# Reading an antibody interface, mutant by mutant

The target is an HTH crp-type domain-containing protein from Chloroflexota: MSTTPGWTFITNHGLVLSYIFHNTKSTAREIANYVGVTERTTHKIISDLESAGYIERRKRGRRNIYRVDPTLPLRHHTKQDILVEEVLEALTTKTIDVVRAATEQQLA

The starting binder is an antibody Fv: VH: QVQLVQSGAEVKKPGASVKVSCKAFGYTFTDYYIHWVRQAPGQGLEWVGWINPNDGDTNYAQKFQGRVTMTRDTSISTAYMELSRLRSDDTAVYYCARQERFFIEDIIWGQGTMVTVSS VL: DIQMTQSPSSVSASVGDRVTIACRASESIYDNLNWYQQRPGKAPQLLIYAADILQSGVPSRFSGSGSGTDFTLTINSLQPEDFATYYCQQDYSRTWTFGGGTKLEIK

Binder residues carry H: for the heavy chain or L: for the light, and target residues have no prefix. Numbering is sequential along each chain, not by an antibody scheme.

The site centers on target strands bearing Glu56, Arg58, Ile65 and Arg67, with Asp69 in the adjoining loop. The third heavy-chain loop, CDR-H3, lies against this highly charged surface. The light chain also reaches Arg67, along with helical Phe21 and the loop residues Thr24, Lys25 and Thr71.

All structures and outcomes here come from computational prediction, not from an assay. Each mutant is built on the best design so far, the incumbent, and its substitutions carry forward only if it takes over.

## CDR-H3 and the light chain around Phe21

The first mutant pairs H:F103R with L:A50W. H:Phe103 rests against Glu56, Arg57, Arg58, Ile65 and Arg67, while the backbone of L:Ala50 hydrogen-bonds to Lys25. With the starting design as the baseline, the pair lowers predicted affinity. No reliable bound arrangement emerges. Arginine among arginines could be repelled, and tryptophan could be too bulky, but neither is tested alone.

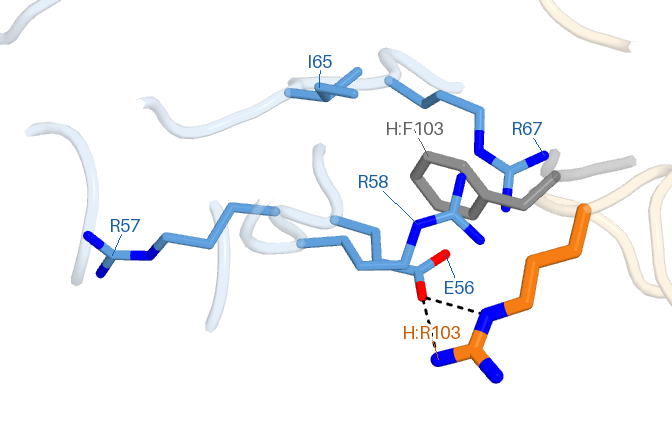
H:F103R near Glu56, Arg58 and Arg67, with the old side chain gray, the new one orange and target residues blue. Dashes in these pictures mark polar contacts in a single prediction; a bond that most other predictions lack is treated as absent in the text.

Next come H:R101Y, L:Y30D and L:D31Y. H:Arg101 forms a salt bridge with Asp69, L:Tyr30 touches Phe21 and His22, and L:Asp31 engages Thr24, Lys25 and Arg67. This mutant is predicted to associate less readily than the incumbent. Its placement is uncertain, though giving up complementary charges and an aromatic contact together is a plausible cost.

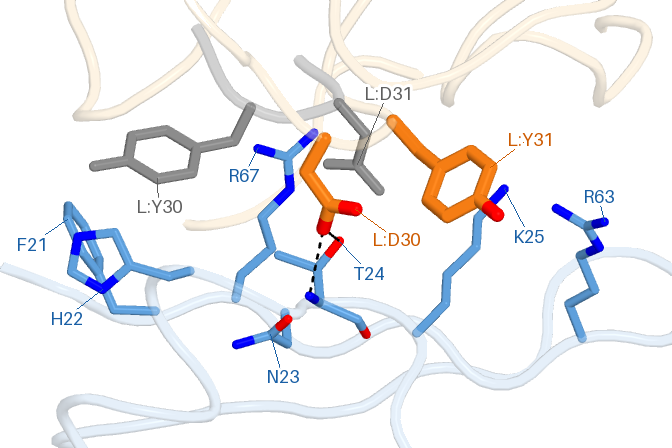
L:Y30D and L:D31Y near Phe21, His22, Thr24, Lys25 and Arg67.

L:N32Y replaces an asparagine that hydrogen-bonds to Arg67. If it is applied, binding is expected to go up, so this mutant becomes the incumbent. The tyrosine lies against Phe21, Thr24 and Arg67 and hydrogen-bonds to the Phe21 backbone, while CDR-H3 gains contact with Tyr54, Ile55 and Tyr66. The broad ring probably fills space that asparagine leaves open.

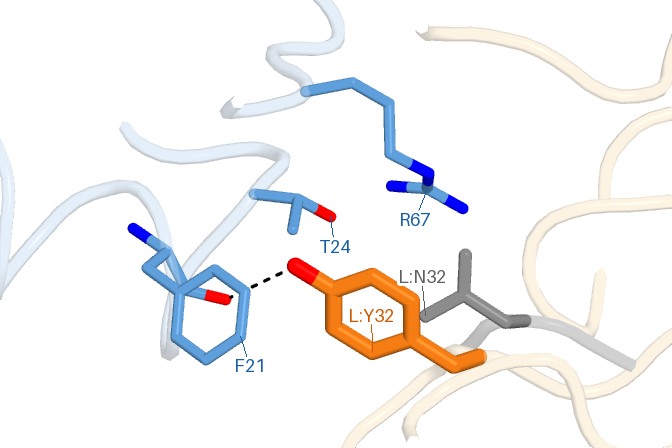
L:N32Y beside Phe21, Thr24 and Arg67.

H:R101I, H:D106E and L:Y32L change that new tyrosine along with the residues that pair with Asp69 (H:Arg101) and Arg58 (H:Asp106). The predicted outcome is a large loss of binding. The complex cannot be modelled with confidence. Removing the positive charge and the ring seems more disruptive than lengthening an acid, but their effects are entangled.

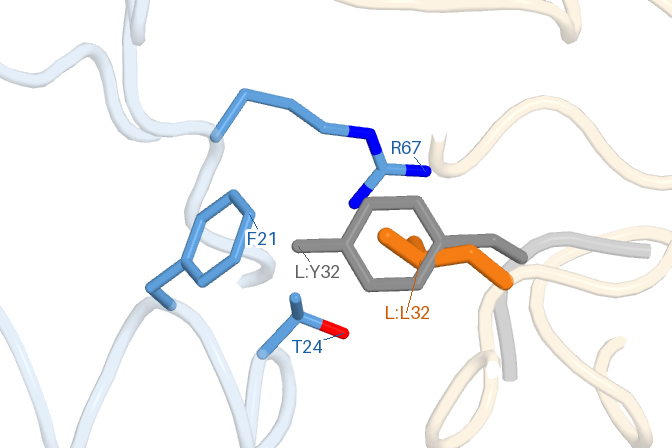
L:Y32L beside Phe21, Thr24 and Arg67.

Another mutant combines H:E100R, H:F102K and L:Y32P. H:Glu100 pairs with Arg58 but sits near the like-charged Glu56. H:Phe102 covers Tyr54 to Glu56 and Arg67 to Asp69, and L:Tyr32 spans Phe21, Thr24 and Arg67. Here's the deal: it is predicted to bind far worse. With no dependable structure, we can only suspect the added positive charge near target arginines and the loss of both rings.

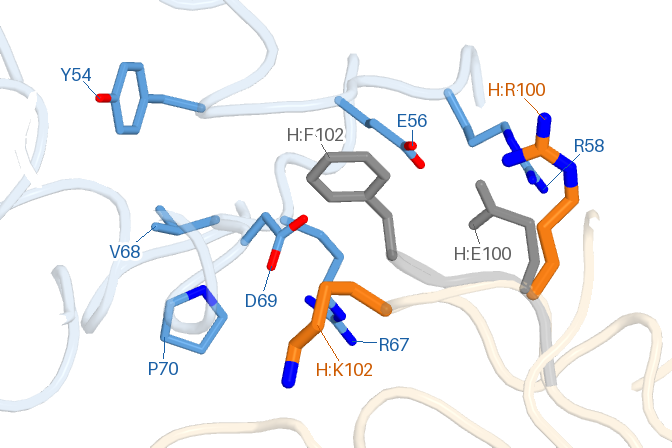
H:F102K and H:E100R near Tyr54, Glu56, Arg58, Arg67 and Asp69.

## Along the target's strands

H:F102L alone changes the ring lying across Tyr54 to Glu56 and Arg67 to Asp69. Against the incumbent, it raises predicted affinity and is kept. Leucine still touches Glu56, Arg67, Val68 and Asp69 but gives up Tyr54 and Ile55, and neighboring H:Arg101 gains a salt bridge to Glu56. A smaller hydrophobic side chain may let the loop settle better, even while covering less.

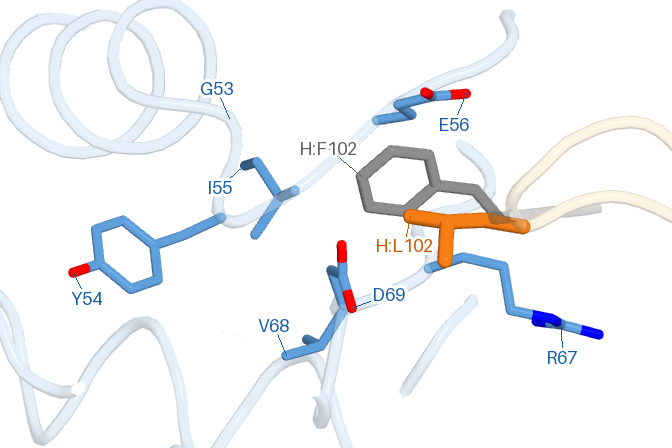
H:F102L among Tyr54, Ile55, Glu56, Arg67, Val68 and Asp69.

H:F103L, L:D31E and L:Y49L arrive together. H:Phe103 spans Glu56 to Arg58, Ile65 and Arg67, L:Asp31 holds Thr24 and Lys25, and framework residue L:Tyr49 hydrogen-bonds to Arg60. The mutant is expected to associate less readily than the incumbent. H:Leu103 retains only Arg58 and Arg67, L:Glu31 touches Lys25 without a salt bridge, and L:Leu49 loses the Arg60 bond. Any of these losses could contribute.

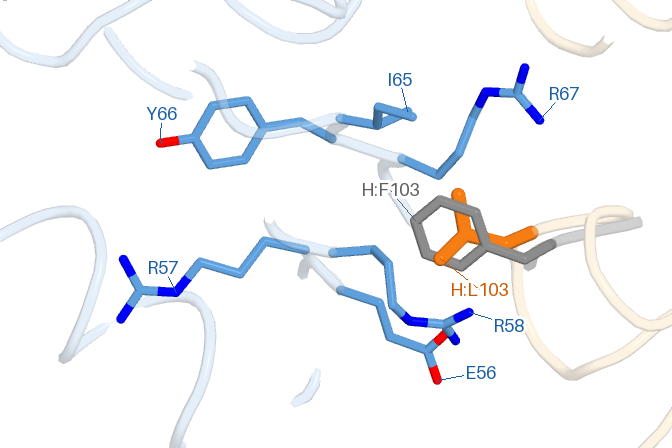
H:F103L against Glu56, Arg57, Arg58, Ile65 and Arg67.

The next set is H:E100L, H:F103I and L:S93K. H:Glu100 pairs with Arg58, H:Phe103 sits on the strands as before, and L:Ser93 has no lasting target contact. With these applied, predicted binding goes up, and all three carry forward.

The binder shifts on the target. H:Leu100 lies against Glu56 and Arg58, H:Ile103 covers Glu56 to Arg58 and Arg67, and the backbone from H:Arg101 through H:Ile103 hydrogen-bonds to Glu56. L:Lys93 reaches Thr71 and forms a salt bridge with Glu85. Isoleucine favors an extended backbone, which might help here, but no substitution can take sole credit.

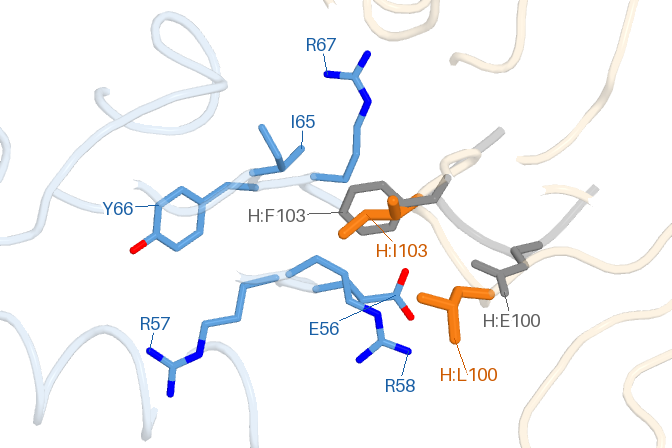
H:F103I and H:E100L against Glu56, Arg57, Arg58 and Arg67.

Now consider H:L100I, L:D31E and L:Y32R. H:Leu100 touches Glu56 and Arg58, and L:Asp31 bonds to Thr24 and Arg67. L:Tyr32 rests on Phe21 and Arg67, its hydrogen bond now going to the Val68 backbone. The computed outcome is a large loss of binding. H:Ile100 only grazes its partners, while L:Glu31 keeps Thr24 and the Arg67 salt bridge. L:Arg32 loses Phe21 and puts a positive charge beside Arg67, making it a likely, though unproven, contributor.

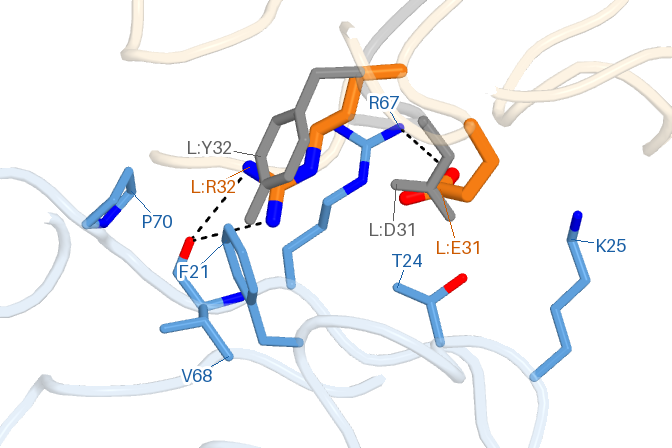
L:Y32R and L:D31E near Phe21, Thr24, Arg67 and Val68.

H:L100S puts a small polar residue in place of the leucine on Glu56 and Arg58. The upshot is that it binds about the same in the prediction, so leucine stays. Serine hydrogen-bonds to both partners and H:Asp106 gains a salt bridge to Arg58, perhaps offsetting the lost packing.

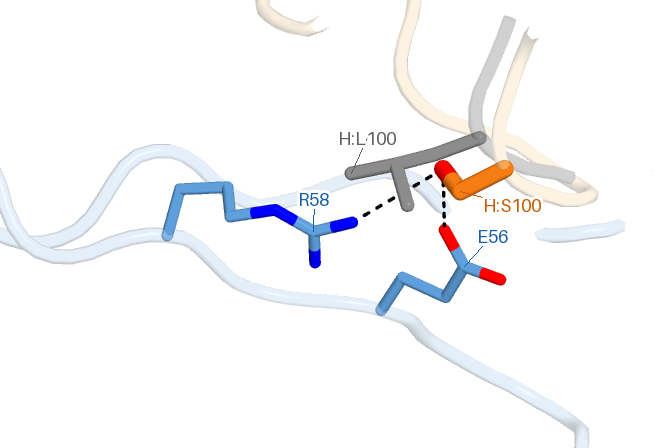
H:L100S beside Glu56 and Arg58.

H:L100K brings a positive charge to the same spot by Glu56 and Arg58. It keeps predicted affinity at the incumbent's baseline and is not adopted. Lysine only brushes Glu56, while H:Arg101 pairs with Glu56 and H:Asp106 with Arg58. Together with serine, this suggests that leucine's packing is dispensable.

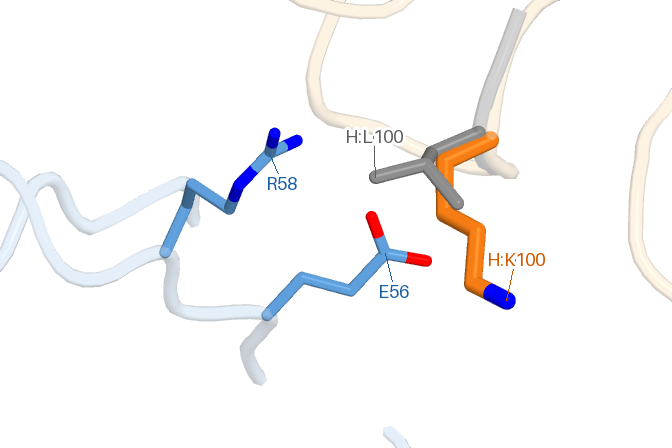
H:L100K beside Glu56 and Arg58.

## The charged contacts of CDR-L3 and CDR-H3

H:Q99T and L:K93R alter a glutamine with no persistent target contact and the lysine on Thr71 and Glu85. This mutant is predicted to associate more readily and becomes the incumbent. L:Arg93 keeps lysine's contacts and adds packing against Glu85, while H:Glu105 gains a salt bridge to Arg58. Arginine's broad, flat tip may fit better, although H:Thr99, still off the target, could help by shaping its loop.

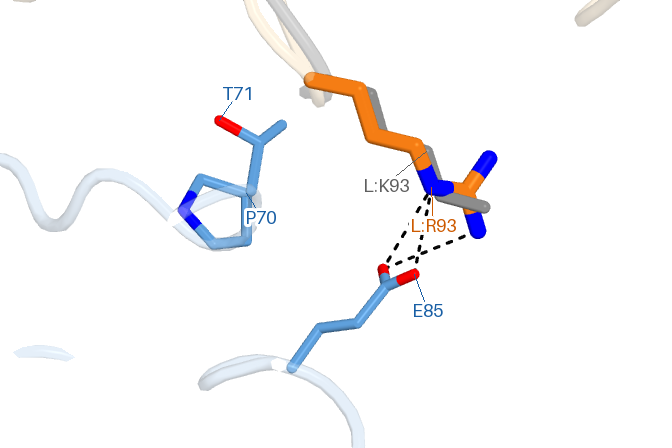
L:K93R near Pro70, Thr71 and Glu85.

H:E105Q neutralizes the glutamate that pairs with Arg58 and Arg60. If it is applied, binding is expected to stay flat, and the incumbent stands. Glutamine rests against Arg58, while L:Tyr49 picks up Ile65 and L:Ile53 picks up Arg60. These contacts may compensate, or the salt bridges may be worth little to begin with.

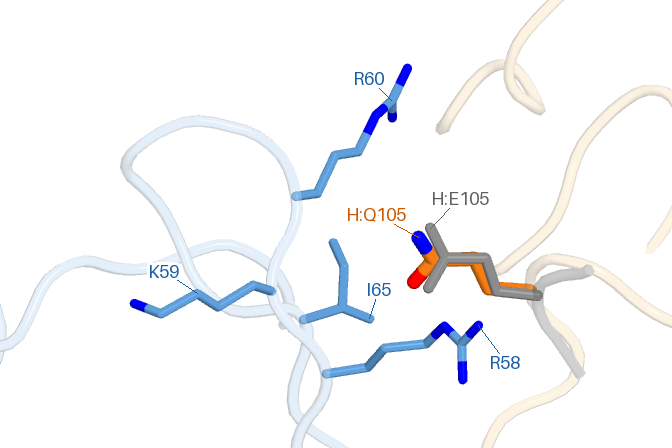
H:E105Q near Arg58, Lys59, Arg60 and Ile65.

H:R101S shortens the arginine that pairs with Asp69, hydrogen-bonds to the Gly53 backbone and uses its own backbone to hold Glu56. The predicted outcome is a large loss of binding. Serine hydrogen-bonds to Glu56 but reaches neither Gly53 nor Asp69. Arginine's length and charge both seem to matter, and the contrast with H:Glu105 suggests that salt bridges differ greatly in value.

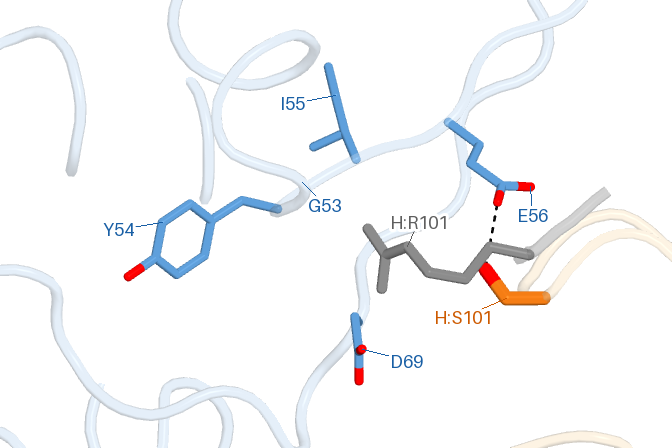
H:R101S near Gly53, Glu56 and Asp69.

## CDR-L1 between Phe21 and Arg67

L:Y32F removes the hydroxyl from the tyrosine that lies on Phe21 and Arg67 and bonds to the Val68 backbone. In short, it is predicted to bind about the same, so tyrosine remains. Phenylalanine loses the hydrogen bond but preserves the packing, pointing to the ring as the useful part.

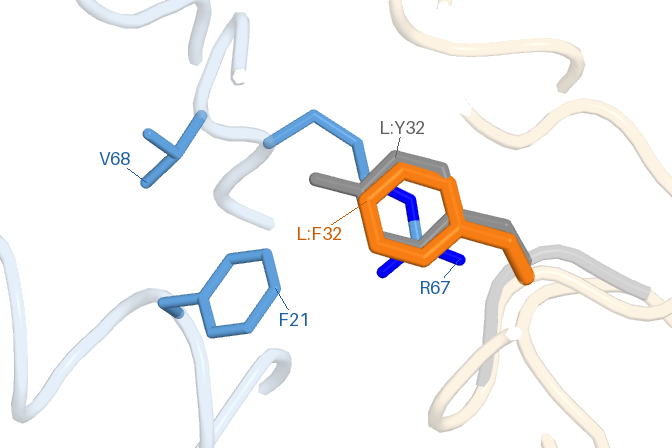
L:Y32F beside Phe21, Arg67 and Val68.

L:D31W replaces the aspartate that hydrogen-bonds to Thr24 and holds Arg67 through both charge and backbone. Relative to the incumbent, it lowers predicted affinity sharply. Tryptophan contacts Phe21, His22 and Thr24 and bonds to the Phe21 backbone, but it lets go of Arg67, and L:Tyr92 loses Phe21. Neither the added surface nor a new salt bridge from L:Asp91 to Arg67 appears to make up for the small acid.

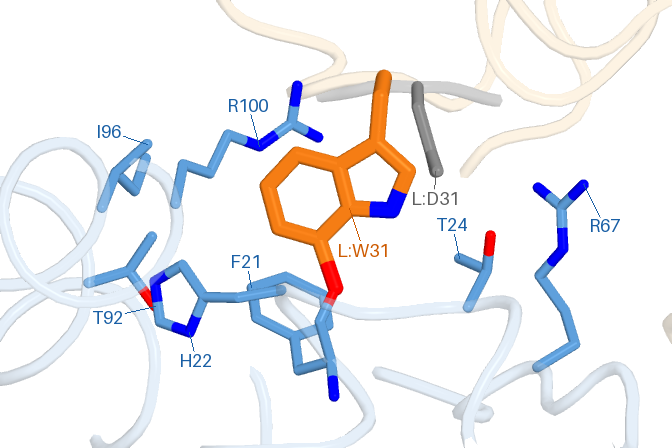
L:D31W near Phe21, His22, Thr24 and Arg67.

L:Y32P returns to the tyrosine contacting Phe21, Arg67 and Val68. The modelled mutant associates less readily than the incumbent. Proline touches only Arg67, while H:Leu102 loses Val68 and H:Ile103 loses Ile65. Since phenylalanine is tolerated, the missing aromatic contact with Phe21 is a likely cause, possibly compounded by proline's rigid backbone.

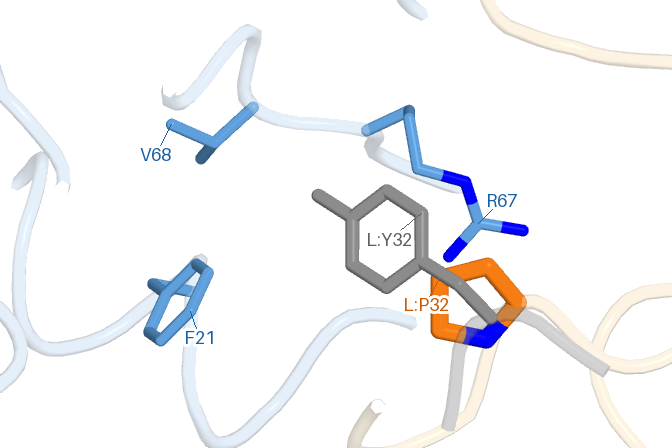
L:Y32P beside Phe21, Arg67 and Val68.

## The whole interface

The best design in the series carries H:Q99T, H:E100L, H:F102L, H:F103I, L:N32Y and L:S93R. It is predicted to bind far better than the start, with a confidently modelled interface.

Its sequence is: VH: QVQLVQSGAEVKKPGASVKVSCKAFGYTFTDYYIHWVRQAPGQGLEWVGWINPNDGDTNYAQKFQGRVTMTRDTSISTAYMELSRLRSDDTAVYYCARTLRLIIEDIIWGQGTMVTVSS VL: DIQMTQSPSSVSASVGDRVTIACRASESIYDYLNWYQQRPGKAPQLLIYAADILQSGVPSRFSGSGSGTDFTLTINSLQPEDFATYYCQQDYRRTWTFGGGTKLEIK

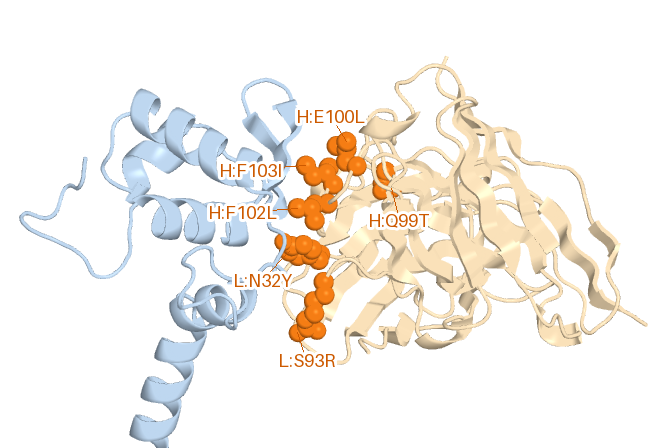
The final complex, with the target pale blue, the binder pale orange and side chains that differ from the start as orange spheres.

The predictions most clearly favor arginine at H:101 to reach Asp69 and Gly53, aspartate at L:31 for Thr24 and Arg67, and an aromatic ring at L:32 against Phe21 and Arg67. Along the strands, they prefer leucine to phenylalanine at H:102. Isoleucine at H:103, with its backbone bonded to Glu56, and arginine at L:93, facing Glu85, also belong to the favored arrangement, though their support comes only from combined substitutions.

There is room to vary H:100, where leucine, serine and lysine fare alike, and H:105 tolerates glutamine. The predictions argue against cutting H:Arg101 short, putting a bulky aromatic at L:31 or losing the aromatic ring at L:32. More tentatively, they discourage crowding Arg67 with another positive charge.